Mutating a nanobody against an Rv0428c-like SH3 domain

An arginine on one of the target's strands stands out in this site: the starting nanobody surrounds it with aromatic and aliphatic side chains and meets its charge with an aspartate. The target is a histone acetyltransferase Rv0428c-like SH3 domain-containing protein. All structures and binding effects here are computed, not measured.

Target sequence: MPPRQFLLTAEPGIRVVVRYRIDDGLTDALGYLLDTSDNSCTVRTRTSDVEIPLAMVIAAKEVPPPPPRRQSVRHAGGSLPPA

Starting nanobody, 123 residues: QLQLQESGPGLVKPSETLSLTCTVSGGSISSGAAYWGWIRQPPGKGLEWIGDILYGEITFYNPSLENRVTISVDTSKNQFSLKLSSVTAADTAVYYCARSDIGDVIIHRGRVRGQGTLVTVSS

Numbering runs sequentially along each chain and follows no antibody scheme. The arginine is target R19, which forms a salt bridge with binder D52 and lies against binder Y35, W49, F60 and I107. CDR2 reaches toward the target's proline-rich stretch, while the CDR3 backbone hydrogen-bonds to target L26, T27 and D28. Every mutation is made in the binder, on the best design so far, called the parent.

Trial 1 is H108G, in CDR3, and versus the parent this variant is predicted to be the stronger binder. The histidine rests against target G25 and L26. Glycine makes no lasting contact, but nearby binder I106 gains packing against target T27. A more flexible backbone may let the loop settle along the target strand. H108G is carried forward.

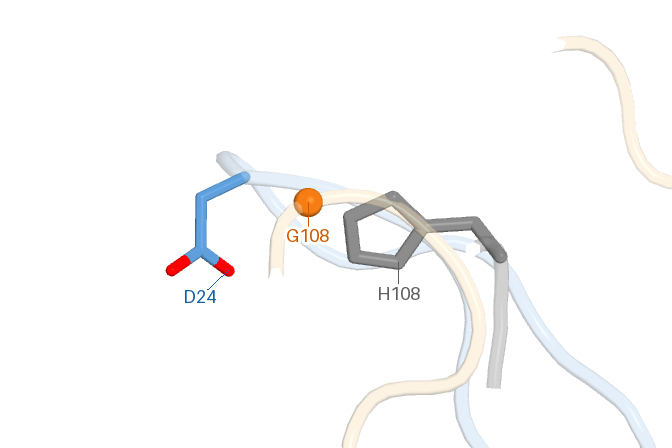
H108G near target D24, with the old binder laid onto the new pose, the old side chain in gray, the new residue in orange and the target in blue. Dashes in these pictures mark polar contacts in a single prediction; a bond that most other predictions lack is treated as absent in the text.

Trial 2 evaluates Y55M, in CDR2, which greatly hurts predicted binding. The tyrosine hydrogen-bonds to target R15 and lies against target P64, P66 and P67. Methionine only grazes target R15, L30 and P64. Aromatic rings stack well on prolines, and methionine has neither ring nor hydroxyl, which probably explains the loss.

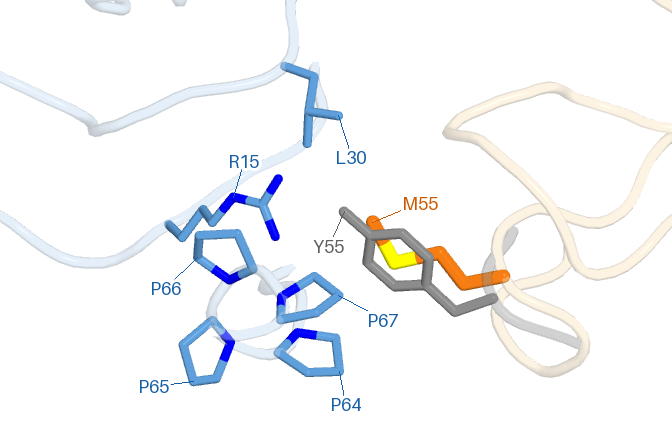
Y55M with target R15, L30 and P64 to P67.

Trial 3 is D104Y, in CDR3, under which modelled binding is essentially unaffected. Both residues hydrogen-bond to target T27 through the backbone, which may be why such different side chains are interchangeable. Binder G103 loses its own bond to that threonine at no evident net cost. The parent stays.

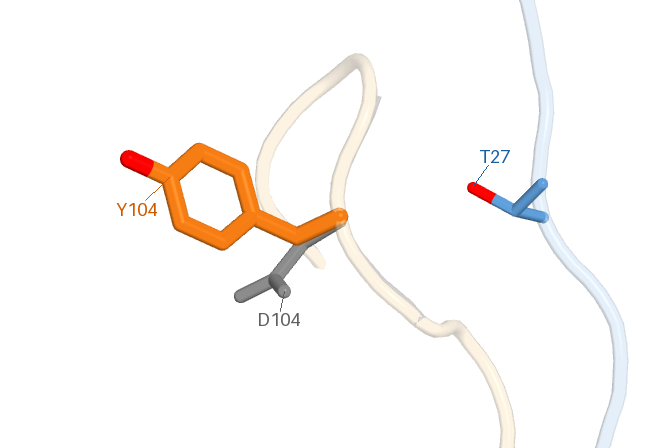
D104Y with target T27.

In trial 4, the CDR1 variant Y35Q is predicted to engage the target far less strongly than the parent does. Tyrosine both packs against and hydrogen-bonds to target D28. Glutamine hydrogen-bonds to target R19 and D28 but gives up the packing, and binder Y55 loses touch with target P66. Polar bonds seem a poor substitute for the ring's broad surface, and the mutation is dropped.

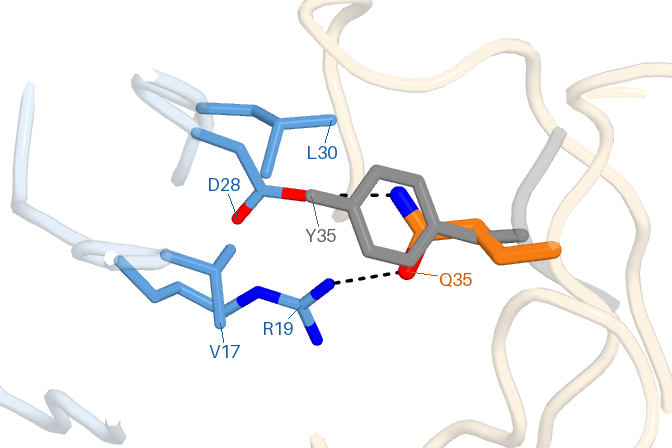
Y35Q with target V17, R19, D28 and L30.

Trial 5 is A33D, in CDR1, and the variant is expected to be a stronger binder than the parent. Neither alanine nor aspartate holds a steady contact with the target, so the contacts do not explain the gain. A33D joins H108G in the parent.

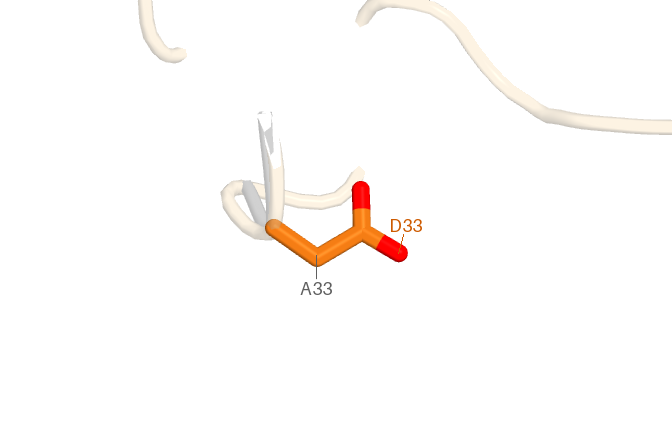
A33D, with no target residue close enough to draw.

Trial 6 evaluates Y55I/V105D, which sharply lowers predicted binding. In the parent, Y55 hydrogen-bonds to target R15 and lines target P65 to P67, while V105 in CDR3 brushes target I22, L26 and T27. The variant cannot be placed reliably on the target, so its contacts are unknown. Removing the ring and putting a charge beside nonpolar side chains could each be costly, but this trial cannot separate them. Neither is kept.

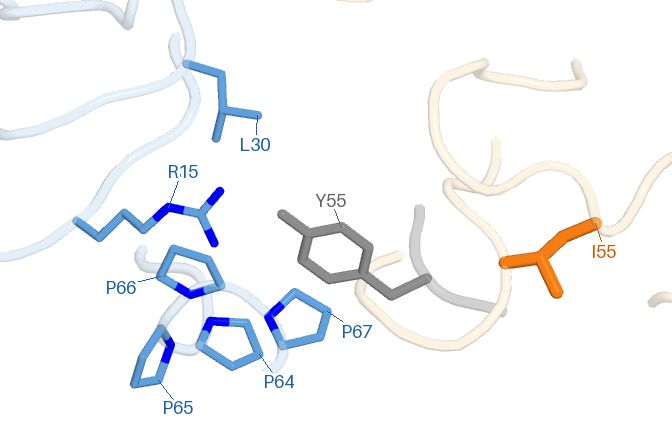
Y55I with target R15, L30 and P64 to P67.

Trial 7 is S30A, in CDR1, and under it computed binding is about the same. Serine and alanine alike only skim target P67, so the hydroxyl appears to contribute little at this edge of the interface. The parent keeps S30.

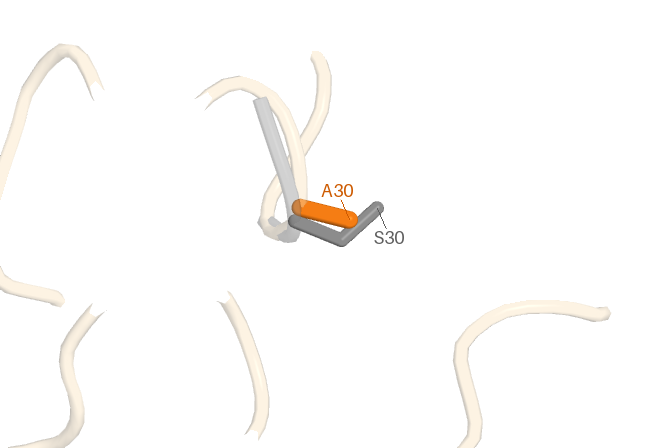
S30A, with no target residue near enough to show.

In trial 8, the CDR2 variant F60D engages the target far less strongly than the parent in the prediction. Phenylalanine covers target V17, R19 and K61. Aspartate forms a salt bridge with target R19 and still lies against it, but leaves the other two. Although arginine and lysine are charged at their tips, their hydrocarbon stems can form a greasy patch with a valine, and covering that patch is probably worth more than another ion pair.

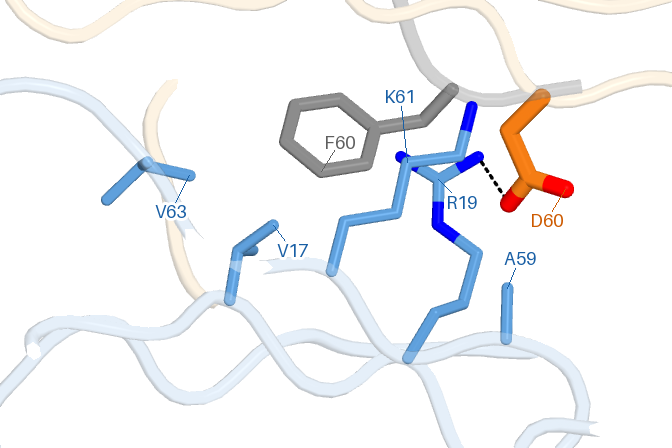
F60D with target V17, R19, A59, K61 and V63.

Trial 9 is G103K, in CDR3, and against the parent this variant is predicted to be much the weaker binder. The glycine backbone hydrogen-bonds to target T27 and D28, whereas lysine finds no stable contact. Binder D104 also loses its bond to target T27, and binder I106 loses both its packing against target R19 and its backbone pairing with target L26. Binder V105 and I107 pick up target T27 and R19, respectively. This suggests that the loop slips along the strand when it has to accommodate the lysine. G103 stays.

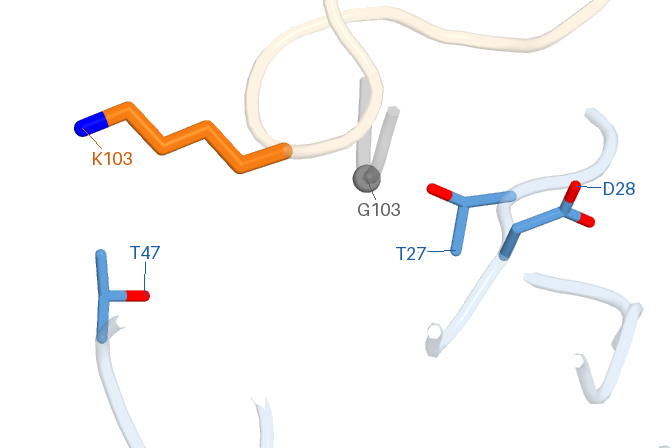
G103K with target T27, D28 and T47.

Trial 10 evaluates Y35F/F60L, which helps predicted binding. Binder F35 gives up the hydrogen bond to target D28 and packs against target V17 and D28, where tyrosine lay against R19 and D28. Binder L60 keeps target V17, R19 and K61 and adds A59. Elsewhere, binder L54 gains target L30, binder I58 gains target K61, binder Y55 trades target P66 for V63, and binder I106 leaves target T27. The two slightly smaller side chains may let CDR2 sit closer, though this trial cannot divide the credit. Both mutations enter the parent.

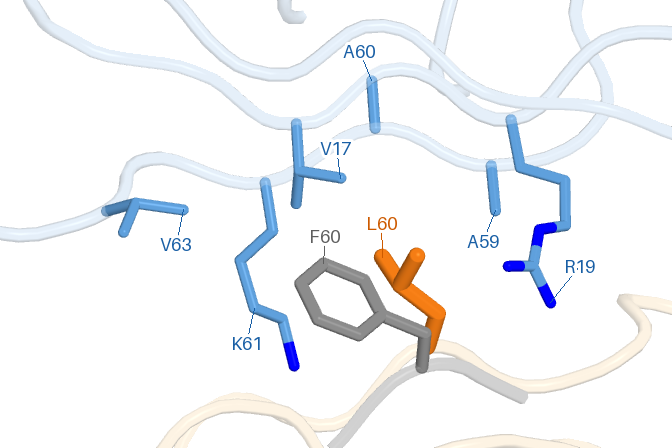
F60L with target V17, R19, A59 to K61 and V63.

Trial 11 is L60V, under which modelled binding is far worse. Leucine spans target V17, R19, A59 and K61, but valine, a carbon shorter, hardly reaches V17 and A59. Binder T59 also loses a hydrogen bond to target K61, and binder Y55 leaves target V63. A nonpolar side chain here apparently needs enough length to pack firmly. The parent is unchanged.

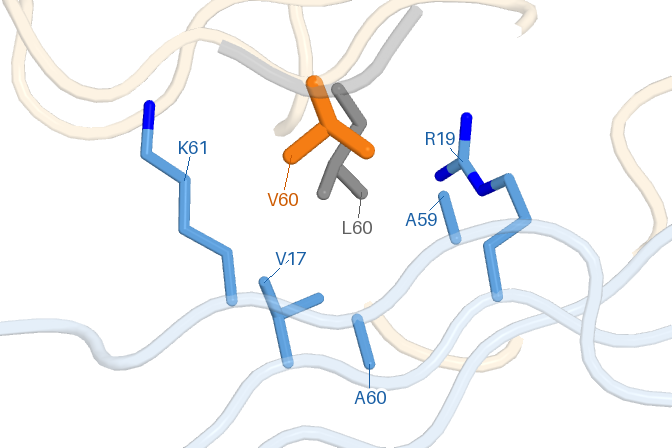
L60V with target V17, R19 and A59 to K61.

In trial 12, the L60I/D104T variant is computed to engage the target about as strongly as the parent does. Isoleucine packs against target V17 and A59 but lets go of R19 and K61, and threonine preserves the backbone bond to target T27. Binder T59 and Y55 suffer the same losses as with valine, so firm contact with target V17 and A59 is the likelier difference between the two trials. Neither mutation is carried forward.

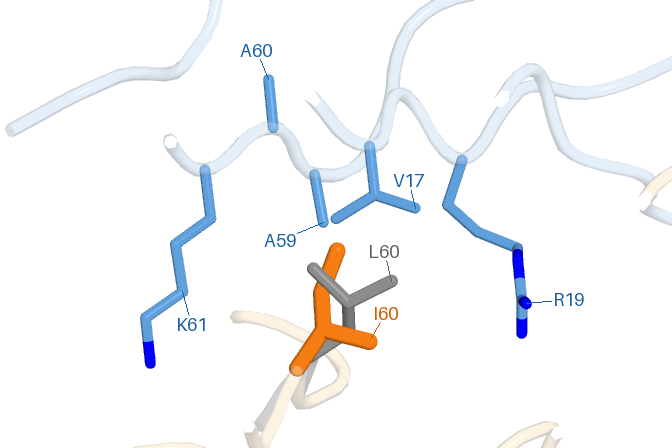
L60I with target V17, R19 and A59 to K61.

Trial 13 is the reversion F35Y, and versus the parent it is predicted to be the weaker binder. Both rings lie against target V17 and D28. Tyrosine restores the hydrogen bond to that aspartate, while binder Y55 loses target V63. This isolates position 35: alongside binder L60, phenylalanine is preferred. The hydroxyl's bond may not repay the cost of shedding water, or it may nudge the pose.

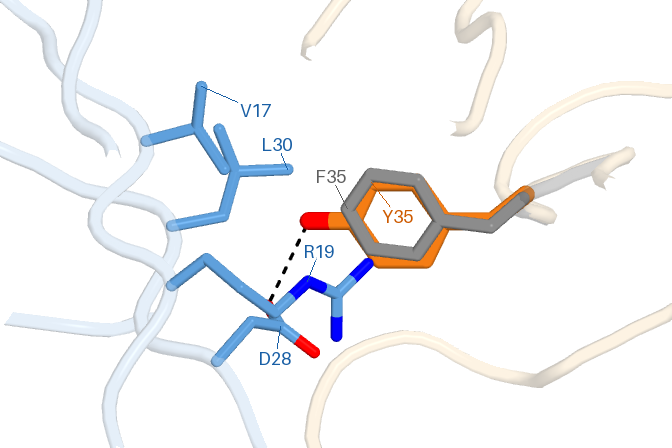
F35Y with target V17, R19, D28 and L30.

Trial 14 evaluates I58S/I106R, which badly hurts computed binding. Binder I58 in CDR2 rests on target K61 and P64, whereas serine makes only glancing contact with target V63 and P64. Binder I106 in CDR3 packs against target R19 and L26. Arginine there keeps the backbone pairing with target L26 and forms a salt bridge with target D28, but loses the packing and brings its positive charge close to target R19. Repulsion and lost nonpolar contact could both contribute, and neither mutation can be singled out. Both isoleucines stay.

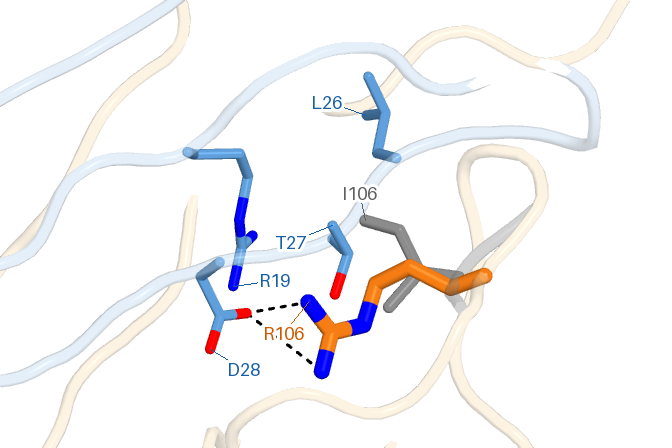
I106R with target R19 and L26 to D28.

Trial 15 is V105I, and under it predicted binding is practically unchanged. Valine lightly touches target I22, D24, L26 and T27, and the larger isoleucine settles against I22 and D24. Meanwhile binder L54 loses target L30. The changes may cancel, or this target loop may offer little to gain. The parent keeps V105.

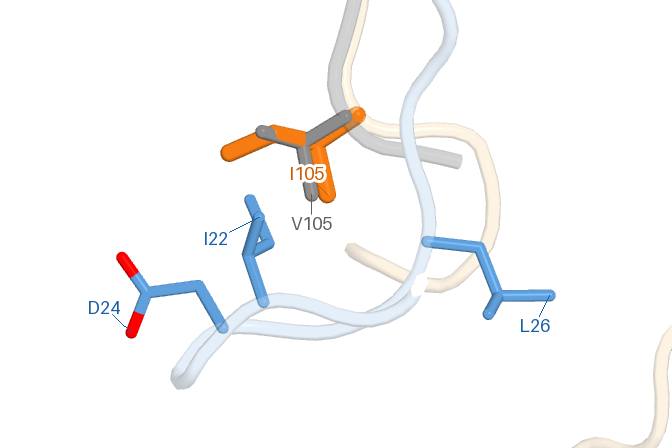
V105I with target I22, D24 and L26.

In trial 16, the F35Y/V105P variant is expected to engage the target far less strongly than the parent does. Tyrosine again adds a hydrogen bond to target D28, and proline retains only faint contact with target L26 and T27. Among other shifts, binder I58 and T59 lose contacts with target K61. F35Y alone costs less, so proline probably adds to the damage, perhaps by constraining a backbone that has to follow the target strand. The pair is dropped.

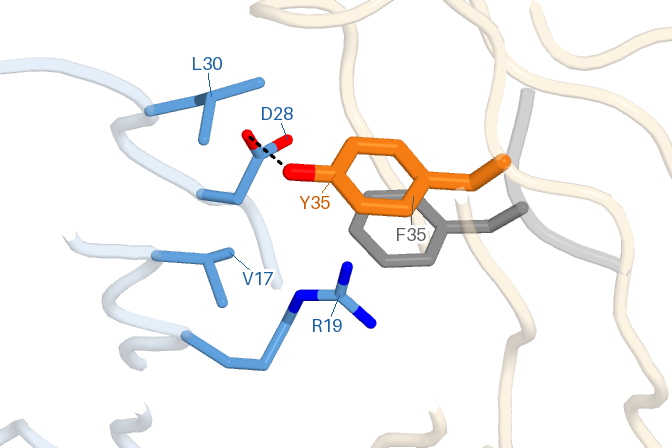
F35Y with target V17, R19, D28 and L30.

Trial 17 is F35R, and compared with the parent this variant is predicted to be a far weaker binder. Arginine exchanges the ring's packing against target V17 and D28 for a salt bridge with D28, which places its charge near target R19. Binder Y55 loses target V63, and binder T59 loses a hydrogen bond to target K61. Lost packing and like-charge repulsion plausibly outweigh the new ion pair. F35 stays.

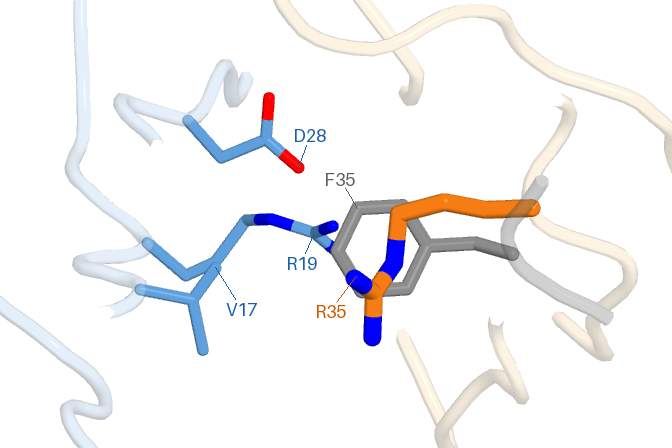
F35R with target V17, R19 and D28.

The best design overall comes from trial 10 and carries A33D/Y35F/F60L/H108G. It is predicted to bind far better than the starting nanobody, and its interface is modelled with confidence.

Final sequence: QLQLQESGPGLVKPSETLSLTCTVSGGSISSGDAFWGWIRQPPGKGLEWIGDILYGEITLYNPSLENRVTISVDTSKNQFSLKLSSVTAADTAVYYCARSDIGDVIIGRGRVRGQGTLVTVSS

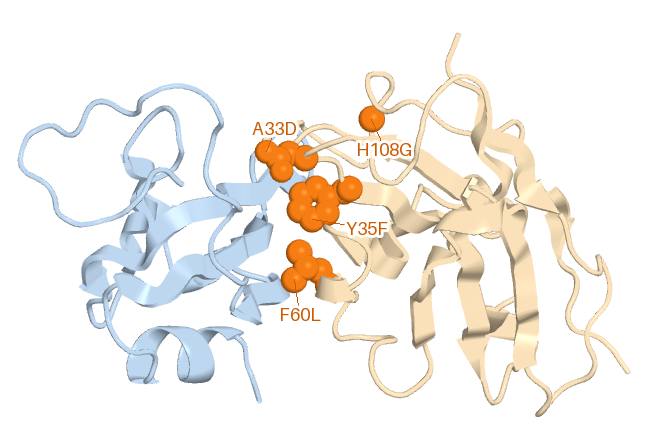
The whole final complex, with the target in pale blue, the binder in pale orange and the side chains that differ from the start as orange spheres.

The predictions favor a binder that covers target V17, R19 and A59 with nonpolar side chains, supported by framework W49, while binder D52 pairs with the arginine's charge. Binder position 35 does best with an aromatic ring, and with phenylalanine over tyrosine when position 60 is leucine. Position 60 needs a hydrophobic side chain with more reach than valine, such as leucine or isoleucine. At position 55 they favor tyrosine, which bonds to target R15 and lies against the target's V63 to P67 stretch.

In CDR3 they favor backbone bonding to target L26, T27 and D28, with glycine at binder positions 103 and 108. Isoleucine at binder positions 58 and 106 looks worth keeping, though the two are only tested together, and aspartate is preferred at 33 for no visible reason. Positions 30 and 104 tolerate the changes tried, and 105 accepts isoleucine, while aspartate and proline there appear only in pairs that fare poorly. Above all, the predictions argue against trading packing for hydrogen bonds or salt bridges, especially with an arginine that reaches target D28 and ends up beside target R19.